Mutational analysis of a minibinder against SarZ

The target was the HTH-type transcriptional regulator SarZ from Bacillota.

Target sequence: MERLEKLAESYKWIEKIAGKATIEFLKTTDMLEEVHDRFFKEYDLSNTKFNVLVILYKGRKEEIYMSNIGERMLLSNANITGLVDRLEEQAFVKRVRSIKDRRKIAVKITEEGVKCVEKVIEDYKIWSKRLSGTLTTEENKQLVKLLKSLQQGIMQIEREGSISPL

Starting binder sequence: SALLKAMEEKLDRMVRFYNLMSTIIFFMELAEEEGLEEAKEDNEEFKKEVKELQKEVKELRDELARIGLN

Computed backbone of the complex, before any changes:
């Protein structure tokens, strides 16, 4: 009986710590999304606007259509149209009729858009070091290891699907 | 319906996560170009994860379309 009580107390403590870790993880993911949004806002961007610019920046030598951007970002045509409209208003992109298919509208990054992307890249290097510098290199390595272990456990639970006591 | 709303909210979260992950991967690709050899293996792993997430989004959209037909 005494051994079972010690074991039960250990499980209760482990459950409390695991629950606290889960809450802190969820809180951290939300905070990371929010600080990235605030970072991009300093350039009159959002994460999604920046991703459009990245697609066009990397593909400067290609014709990239409105539909291609939507497919790559997993966004609807309406959402992409709105994003491109706002980026065109900012003079970061322009619509052009495709040379290969005149029925299609290609999107090209402008010189102003290129300058914006390159400024963001430069500033992100500095900003991200401040973010990651809250932990040591060894602490970051251990964090990755722990997160991967958790992911493997989650994937195992999902693969087993029907282990629920029913 | 409550089911359709819940699935739409899940899809929205997955798309936001996918796009944030794509942003971080872009910056990690730039680090790889600067000669950080360790980043190369990590970048390939993350690209694989992004492709899996794309597949999950497509499957959820197909499920949402099937429910909407009924």
């Amino acid at each position: 009986m005494e051994r079972l009580e010690k074991l039960a107390e250990s499980y209760k403590w482990i459950e409390k710590i695991a629950g606290k870790a889960t809450i802190e993880f969820l809180k951290t993911t939300d905070m990371l999304e929010e600080v990235h949004d605030r970072f991009f806002k300093e350039y009159d961007l959002s994460n999604t606007k920046f991703n459009v610019l990245v697609i066009l920046y990397k593909g400067r030598k290609e014709e990239i259509y409105m539909s291609n951007i939507g497919e790559r970002m997993l966004l609807s045509n309406a959402n992409i149209t709105g994003l491109v409209d706002r980026l065109e208003e900012q003079a970061f992109v322009k619509r052009v009729r495709s040379i290969k298919d005149r029925r299609k509208i290609a999107v090209k990054i402008t010189e102003e858009g290129v300058k914006c992307v390159e400024k963001v890249i430069e500033d992100y290097k500095i900003w991200s070091k401040r973010l990651s510098g809250t932990l040591t290199t060894e602490e970051n390595k251990q964090l990755v290891k722990l997160l991967k272990s958790l992911q493997q456990g989650i994937m195992q639970i999902e693969r087993e699907g029907s282990i629920s006591p029913l | 319906s409550a089911l359709l709303k819940a699935m739409e909210e899940k899809l929205d979260r997955m798309v936001r996560f996918y796009n944030l992950m794509s942003t971080i991967i872009f910056f990690m690709e730039l680090a790889e170009e600067e000669g950080l050899e360790e980043a190369k293996e990590d970048n390939e792993e993350f690209k694989k994860e992004v492709k899996e997430l794309q597949k999950e989004v497509k499957e959820l959209r197909d499920e949402l379309a099937r429910i909407g037909l009924n």

All structures and effects described here were computed by prediction, not measured, and real binding may differ.

Trial 1 introduced Y18F and N19G into the binder's first helix. Y18 had packed against target R72, M73 and L74 and hydrogen-bonded to the R72 backbone, while N19 had bonded to target N47, N51 and M73. Following these mutations, the complex showed essentially unchanged predicted binding, and the starting design remained the baseline, the best design so far. F18 kept the packing and G19 the backbone bonds to N47 and N51, suggesting that the lost side-chain hydrogen bonds were dispensable.

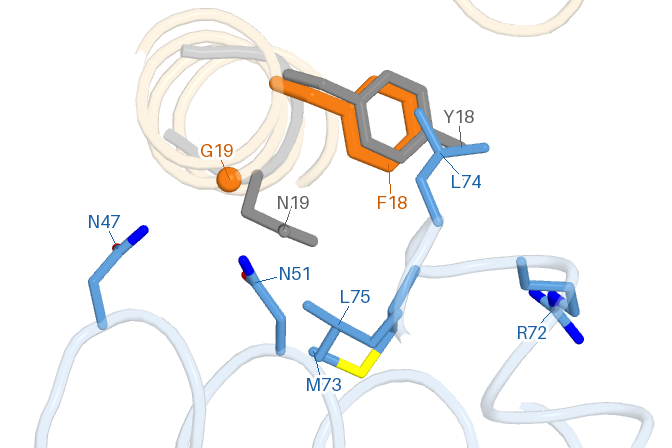
Y18F and N19G near target N47, N51 and R72 to L75, with old side chains in gray, new ones in orange and target residues in blue. In every panel, a dashed line is a polar contact in that particular model; the text follows the consensus of the predictions, so the two can differ.

Trial 2 combined F27Y, E34I and E45L. Binder F27 had rested against target F50, I121 and Y124, while E34 and E45 had formed salt bridges with target K125 and K148. These mutations yielded a far looser predicted binder. No reliable pose emerged, so a hydroxyl in a hydrophobic site and the lost charge pairs remained only possible causes.

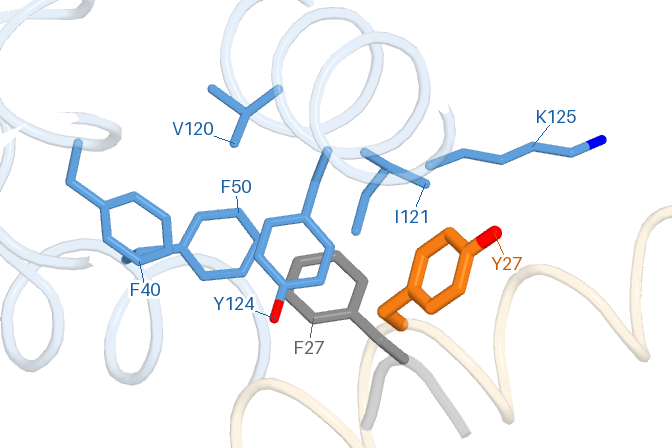
F27Y with target F50, I121 and Y124.

Trial 3 tested L20F, K47R and N70S. Of these binder residues, only L20 had steadily touched the target, at E33 and H36. With these mutations, the predicted hold on the target tightened, and the variant became the baseline. F20 kept both partners, binder I24 gained contact with target H36, and binder N19 packed against target M73 while losing a bond to target N51. R47 and S70 made no steady contact. The larger ring may have fitted better beside H36, although its effect was not isolated.

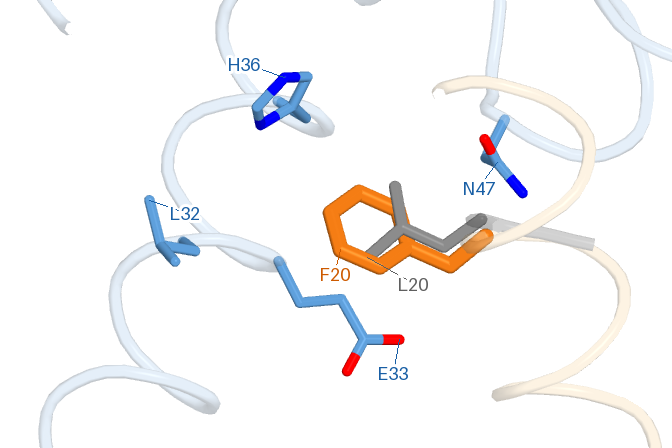
L20F with target L32, E33, H36 and N47.

Trial 4 made Y18E, E45Q and Q54W. Binder Y18 had contacted target R72 to L74, E45 had paired with target K148, and Q54 had touched target L74. The variant behaved as a severely compromised binder in the prediction. Its placement was too uncertain to assign contacts, but a carboxylate would plausibly be a poor substitute for a ring against M73 and L74.

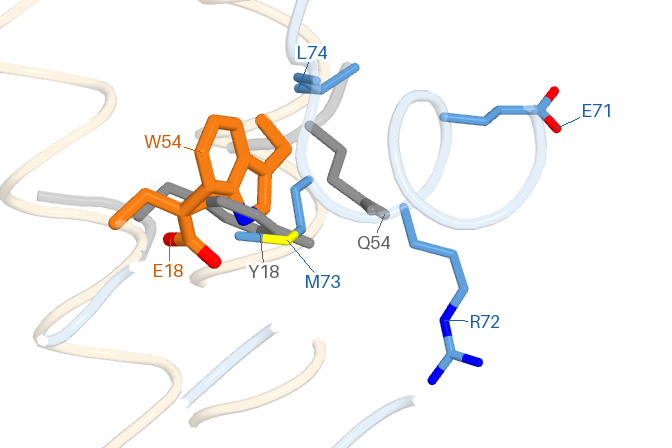
Q54W and Y18E with target E71 to L74.

Trial 5 comprised Y18D, E34A and V57L. Binder Y18 and V57 had both packed against target L74, and E34 had paired with target K125. Predicted affinity was reduced. D18 only grazed target R72, A34 and L57 made no steady contact, and binder V15 lost target L74 and L75. Poorer coverage of this hydrophobic target loop was a likely contributor.

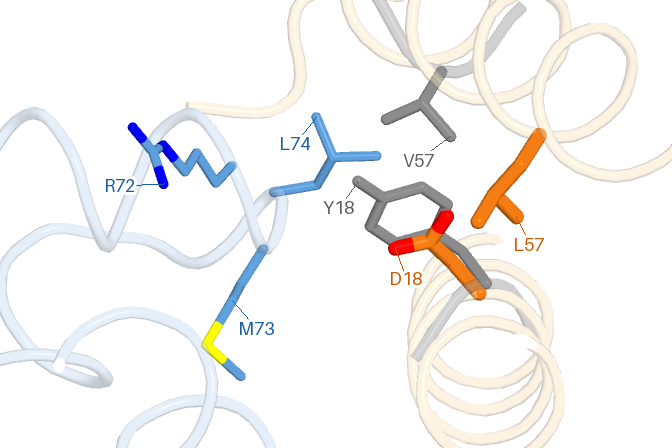
Y18D and V57L with target R72, M73 and L74.

Trial 6 paired F20Y with V57Y. Binder F20 had lain against target E33 and H36, and V57 against target L74. Following the mutations, modelled binding was about the same, and the baseline was kept. Both tyrosines preserved those contacts, although binder R61 lost its bond to the L74 backbone. Both sites apparently had room for a phenol ring.

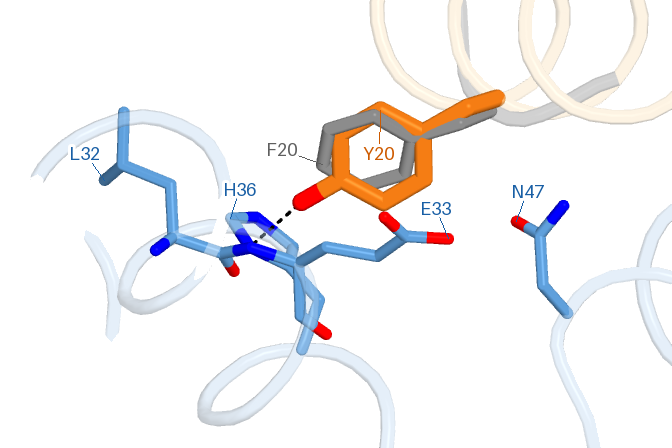
F20Y with target L32, E33, H36 and N47.

Trial 7 applied V15R, F20L and E45S. Binder V15 had touched target L74 and L75, F20 target E33 and H36, and E45 target K148. The combination gave a looser predicted binder. R15 exchanged packing for a hydrogen bond to the L74 backbone, L20 kept its partners, and S45 lost the salt bridge. Binder N19 also left target M73, so the arginine may have disturbed the fit against the loop.

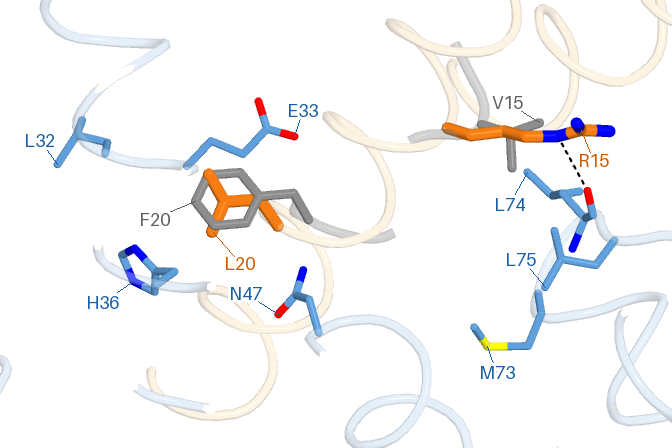
F20L and V15R with target E33, H36, L74 and L75.

Trial 8 introduced T23D and E45M. Binder T23 had packed against target F40 and F50 and hydrogen-bonded to target N47 and N51, while E45 had paired with target K148. The predicted hold loosened greatly, and no dependable pose was found. Threonine offers both a methyl and a hydroxyl to this mixed site, whereas aspartate would probably bury a charge beside aromatic rings. A contribution from E45M could not be excluded.

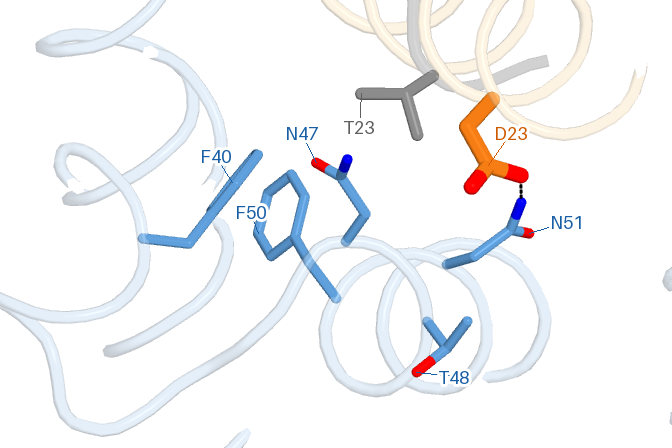
T23D with target F40, N47, F50 and N51.

Trial 9 tested F20T and R61Y. Binder F20 had covered target E33 and H36, and R61 had bonded to the target L74 backbone. The variant was predicted to be a compromised binder. T20 made only marginal contact with target N47 and N51, and Y61 packed against L74 without the bond. Binder T23 and I24 lost target F40 and H36, respectively, suggesting that threonine was too small for position 20.

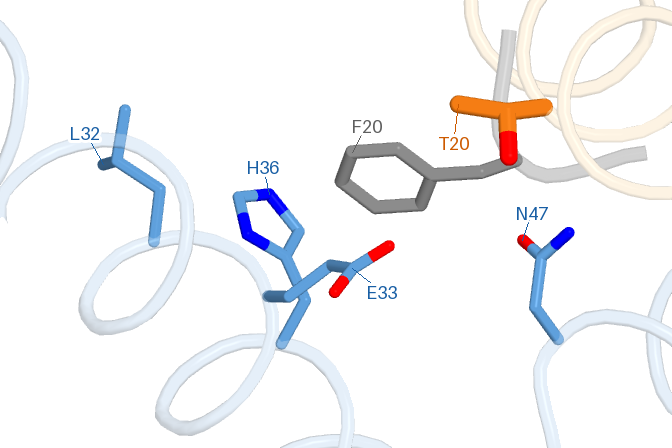
F20T with target L32, E33, H36 and N47.

Trial 10 combined V15F and L30Y. Binder V15 had contacted target L74 and L75, and L30 target I121. Computed affinity fell. F15 retained only L75, while Y30 stayed on I121. Binder F27 gained target F40 and V120, but binder Y18 and N19 both lost target M73. The added bulk may have shifted the helix away from the loop.

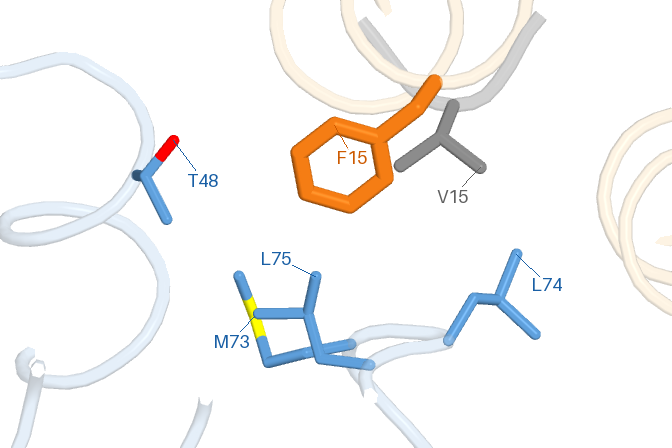
V15F with target T48, M73, L74 and L75.

Trial 11 made Y18W and F26I. Binder Y18 had contacted target R72 to L74, and F26 had spanned target F50, V54, K58 and I121. Following these mutations, predicted binding was impaired. W18 reproduced the tyrosine's contacts, whereas I26 touched target F50, N51 and V54 but no longer reached K58 or I121. The shorter side chain at position 26 therefore seemed the likelier cause.

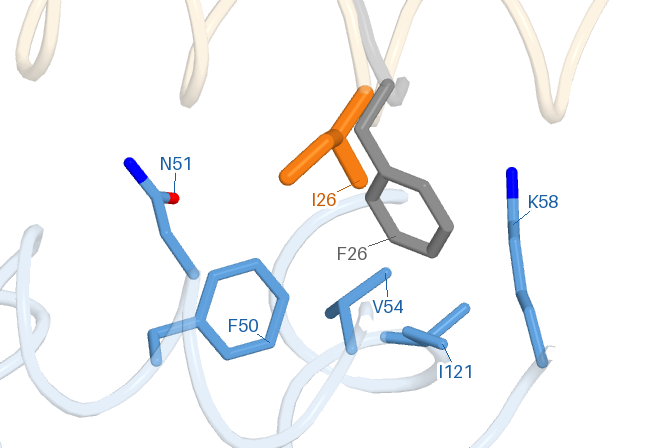
F26I with target F50, N51, V54, K58 and I121.

Trial 12 comprised F20L, F27M and R61Y. Binder F20 had touched target E33 and H36, F27 target F50, I121 and Y124, and R61 the target L74 backbone. These mutations produced a looser binder in the model. L20 kept only H36, M27 retained the ring's partners, and Y61 replaced a hydrogen bond with packing. Binder V15 also lost target L75. Several small losses may have accumulated.

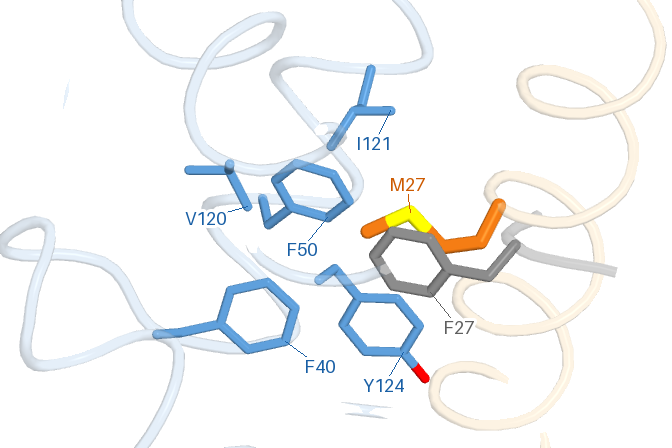
F27M with target F50, I121 and Y124.

Trial 13 applied F20H, F27S and L30M. Binder F20 had packed against target E33 and H36, F27 against target F50, I121 and Y124, and L30 also against I121. The expected hold on the target loosened. H20 bonded to E33 but left H36, S27 kept only Y124, and M30 scarcely reached I121. The new hydrogen bond apparently did not compensate for the reduced hydrophobic packing.

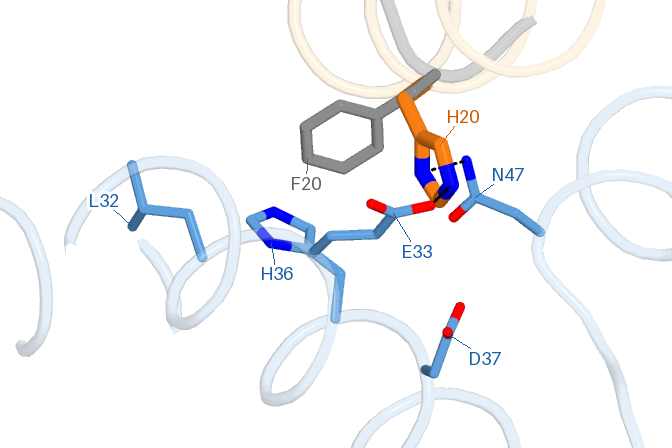
F20H with target E33, H36, D37 and N47.

Trial 14 introduced V15I, F20H and F27K. Binder V15 had rested on target L74 and L75, F20 on target E33 and H36, and F27 on target F50, I121 and Y124. The variant behaved as a weaker binder in the prediction. I15 only brushed the loop, and H20 turned to target N47. K27 lay along target Y124 and K125 and bonded to target S128, probably leaving the F50 and I121 patch underfilled.

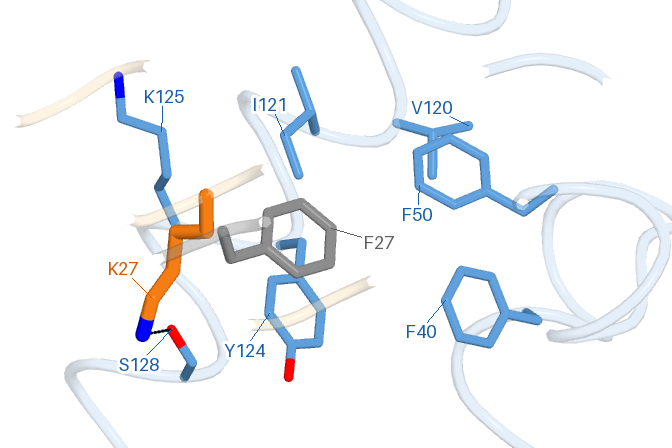
F27K with target F50, I121, Y124, K125 and S128.

Trial 15 tested F17K, F20L and L53F. Of these binder residues, only F20 had steady target partners, E33 and H36. Predicted affinity was essentially unchanged, and the baseline was retained. L20 kept both partners, K17 touched E33 lightly, and F53 made no steady contact. Binder E49 and K58 gained target K148 and L74, respectively. Leucine thus appeared adequate at position 20 in this setting, which cautioned against crediting L20F alone for trial 3.

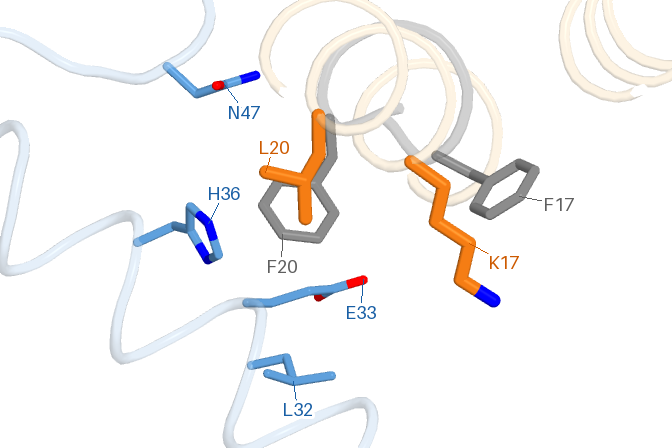
F20L and F17K with target L32, E33, H36 and N47.

Trial 16 paired F27R with E34D. Binder F27 had packed against target F50, I121 and Y124, and E34 had paired with target K125. Following the mutations, the complex showed impaired predicted binding. D34 preserved the salt bridge, while R27 lay against target Y124 and S128, away from F50 and I121. This pointed to the lost hydrophobic contact at position 27.

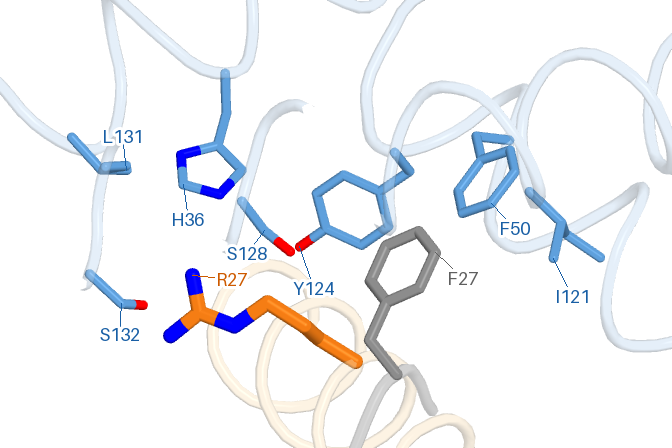
F27R with target F50, I121, Y124 and S128.

Trial 17 made E44K and L60H in the binder's second helix, where neither residue had steadily touched the target. These mutations yielded a far tighter predicted binder, which became the baseline. Neither new residue made steady contact, but the surrounding interface changed. Binder R47, carried from trial 3, bonded to the backbone of target E71 and R72, and binder D42 replaced E45 as the partner of target K148. Binder E34 lost target K125, and binder Q54 stopped packing against target L74. The second helix may have settled differently, although the contacts did not reveal which mutation was responsible.

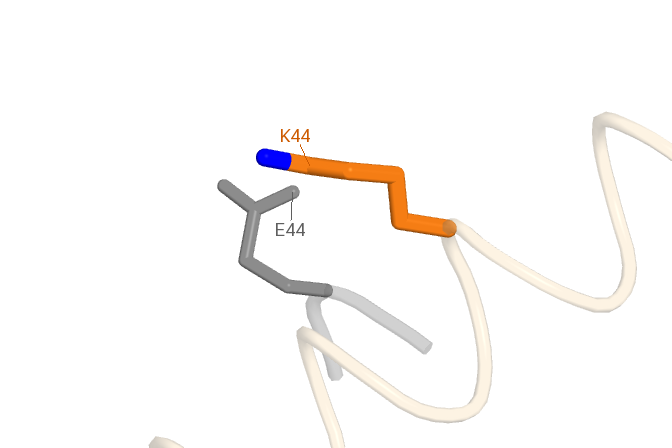
E44K, with the old binder laid onto the new pose and no target residue close enough to be drawn.

Trial 18 combined I24L and E41R. Binder I24 had touched target H36, and E41 had no steady partner. The predicted hold was about the same, so the baseline stood. L24 kept the H36 contact and R41 made no steady one, as might be expected of a conservative exchange and a change outside the interface.

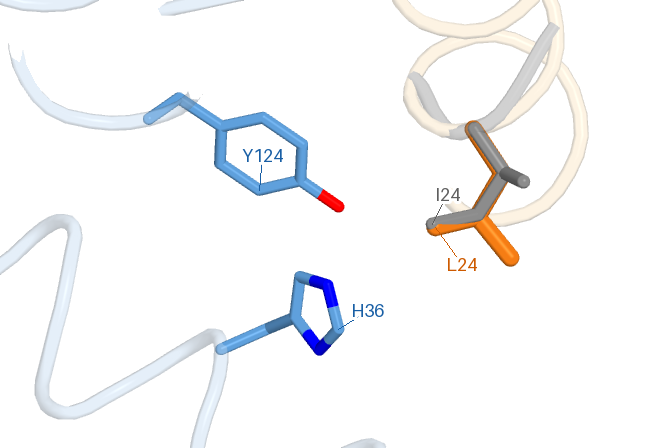
I24L with target H36 and Y124.

Trial 19 comprised N19Q, T23Q and L30K. Binder N19 had contacted target N47, N51 and M73, T23 target F40, N47, F50 and N51, and L30 target I121. The variant was predicted to be a severely compromised binder. Q23 and K30 kept their partners, while Q19 lost the bond to N47 and the packing on M73. Binder D42 and R47 lost the bonds gained in trial 17, and the earlier salt bridges returned. The longer side chains may have prevented that more favorable arrangement.

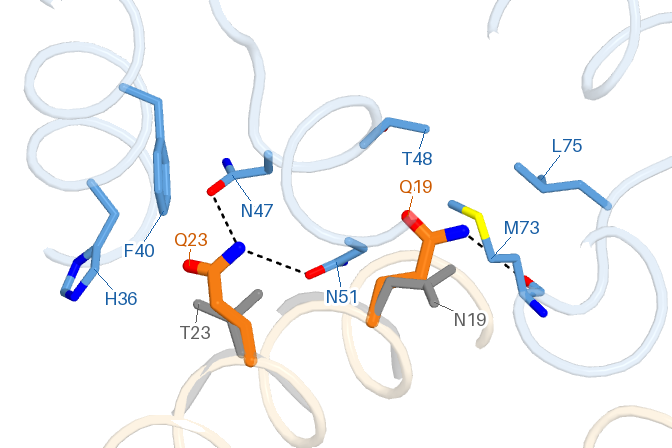
T23Q and N19Q with target F40, N47, N51 and M73.

The best design was that of trial 17, carrying L20F, E44K, K47R, L60H and N70S. It was predicted to bind far better than the starting design, with a confidently modelled interface.

Final binder sequence: SALLKAMEEKLDRMVRFYNFMSTIIFFMELAEEEGLEEAKEDNKEFRKEVKELQKEVKEHRDELARIGLS

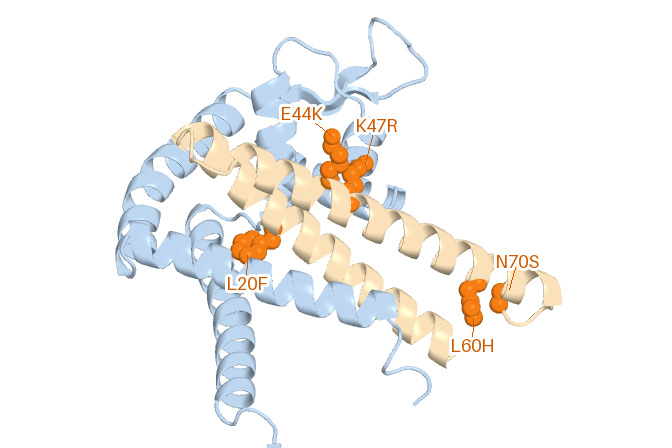
The final complex, with the target in pale blue, the binder in pale orange and side chains that differ from the start as orange spheres.

Overall, the predictions favored a largely hydrophobic first helix, although mutations were always tested in combination. Binder F26 and F27, supported by L30, covered the target surface formed by F50, V54, I121 and Y124, and compact T23 suited the mixed site at target F40, N47, F50 and N51. Binder position 20 favored phenylalanine, tyrosine or, in one setting, leucine against target E33 and H36. The target's M73 to L75 stretch was best met by valine at binder position 15, an aromatic ring at 18 and a small residue at 19.

Around this core, the best model paired binder R16, E29 and D42 with target E33, K58 and K148, respectively, while binder R47 and K51 engaged target E71. The predictions disfavored variants with acidic residues at binder positions 18 or 23, polar or charged residues at 27, a shorter side chain at 26, threonine or histidine at 20, larger residues at 15, or glutamines at 19 and 23. Positions without target contact also merited testing, since the large predicted gain arose from mutations there.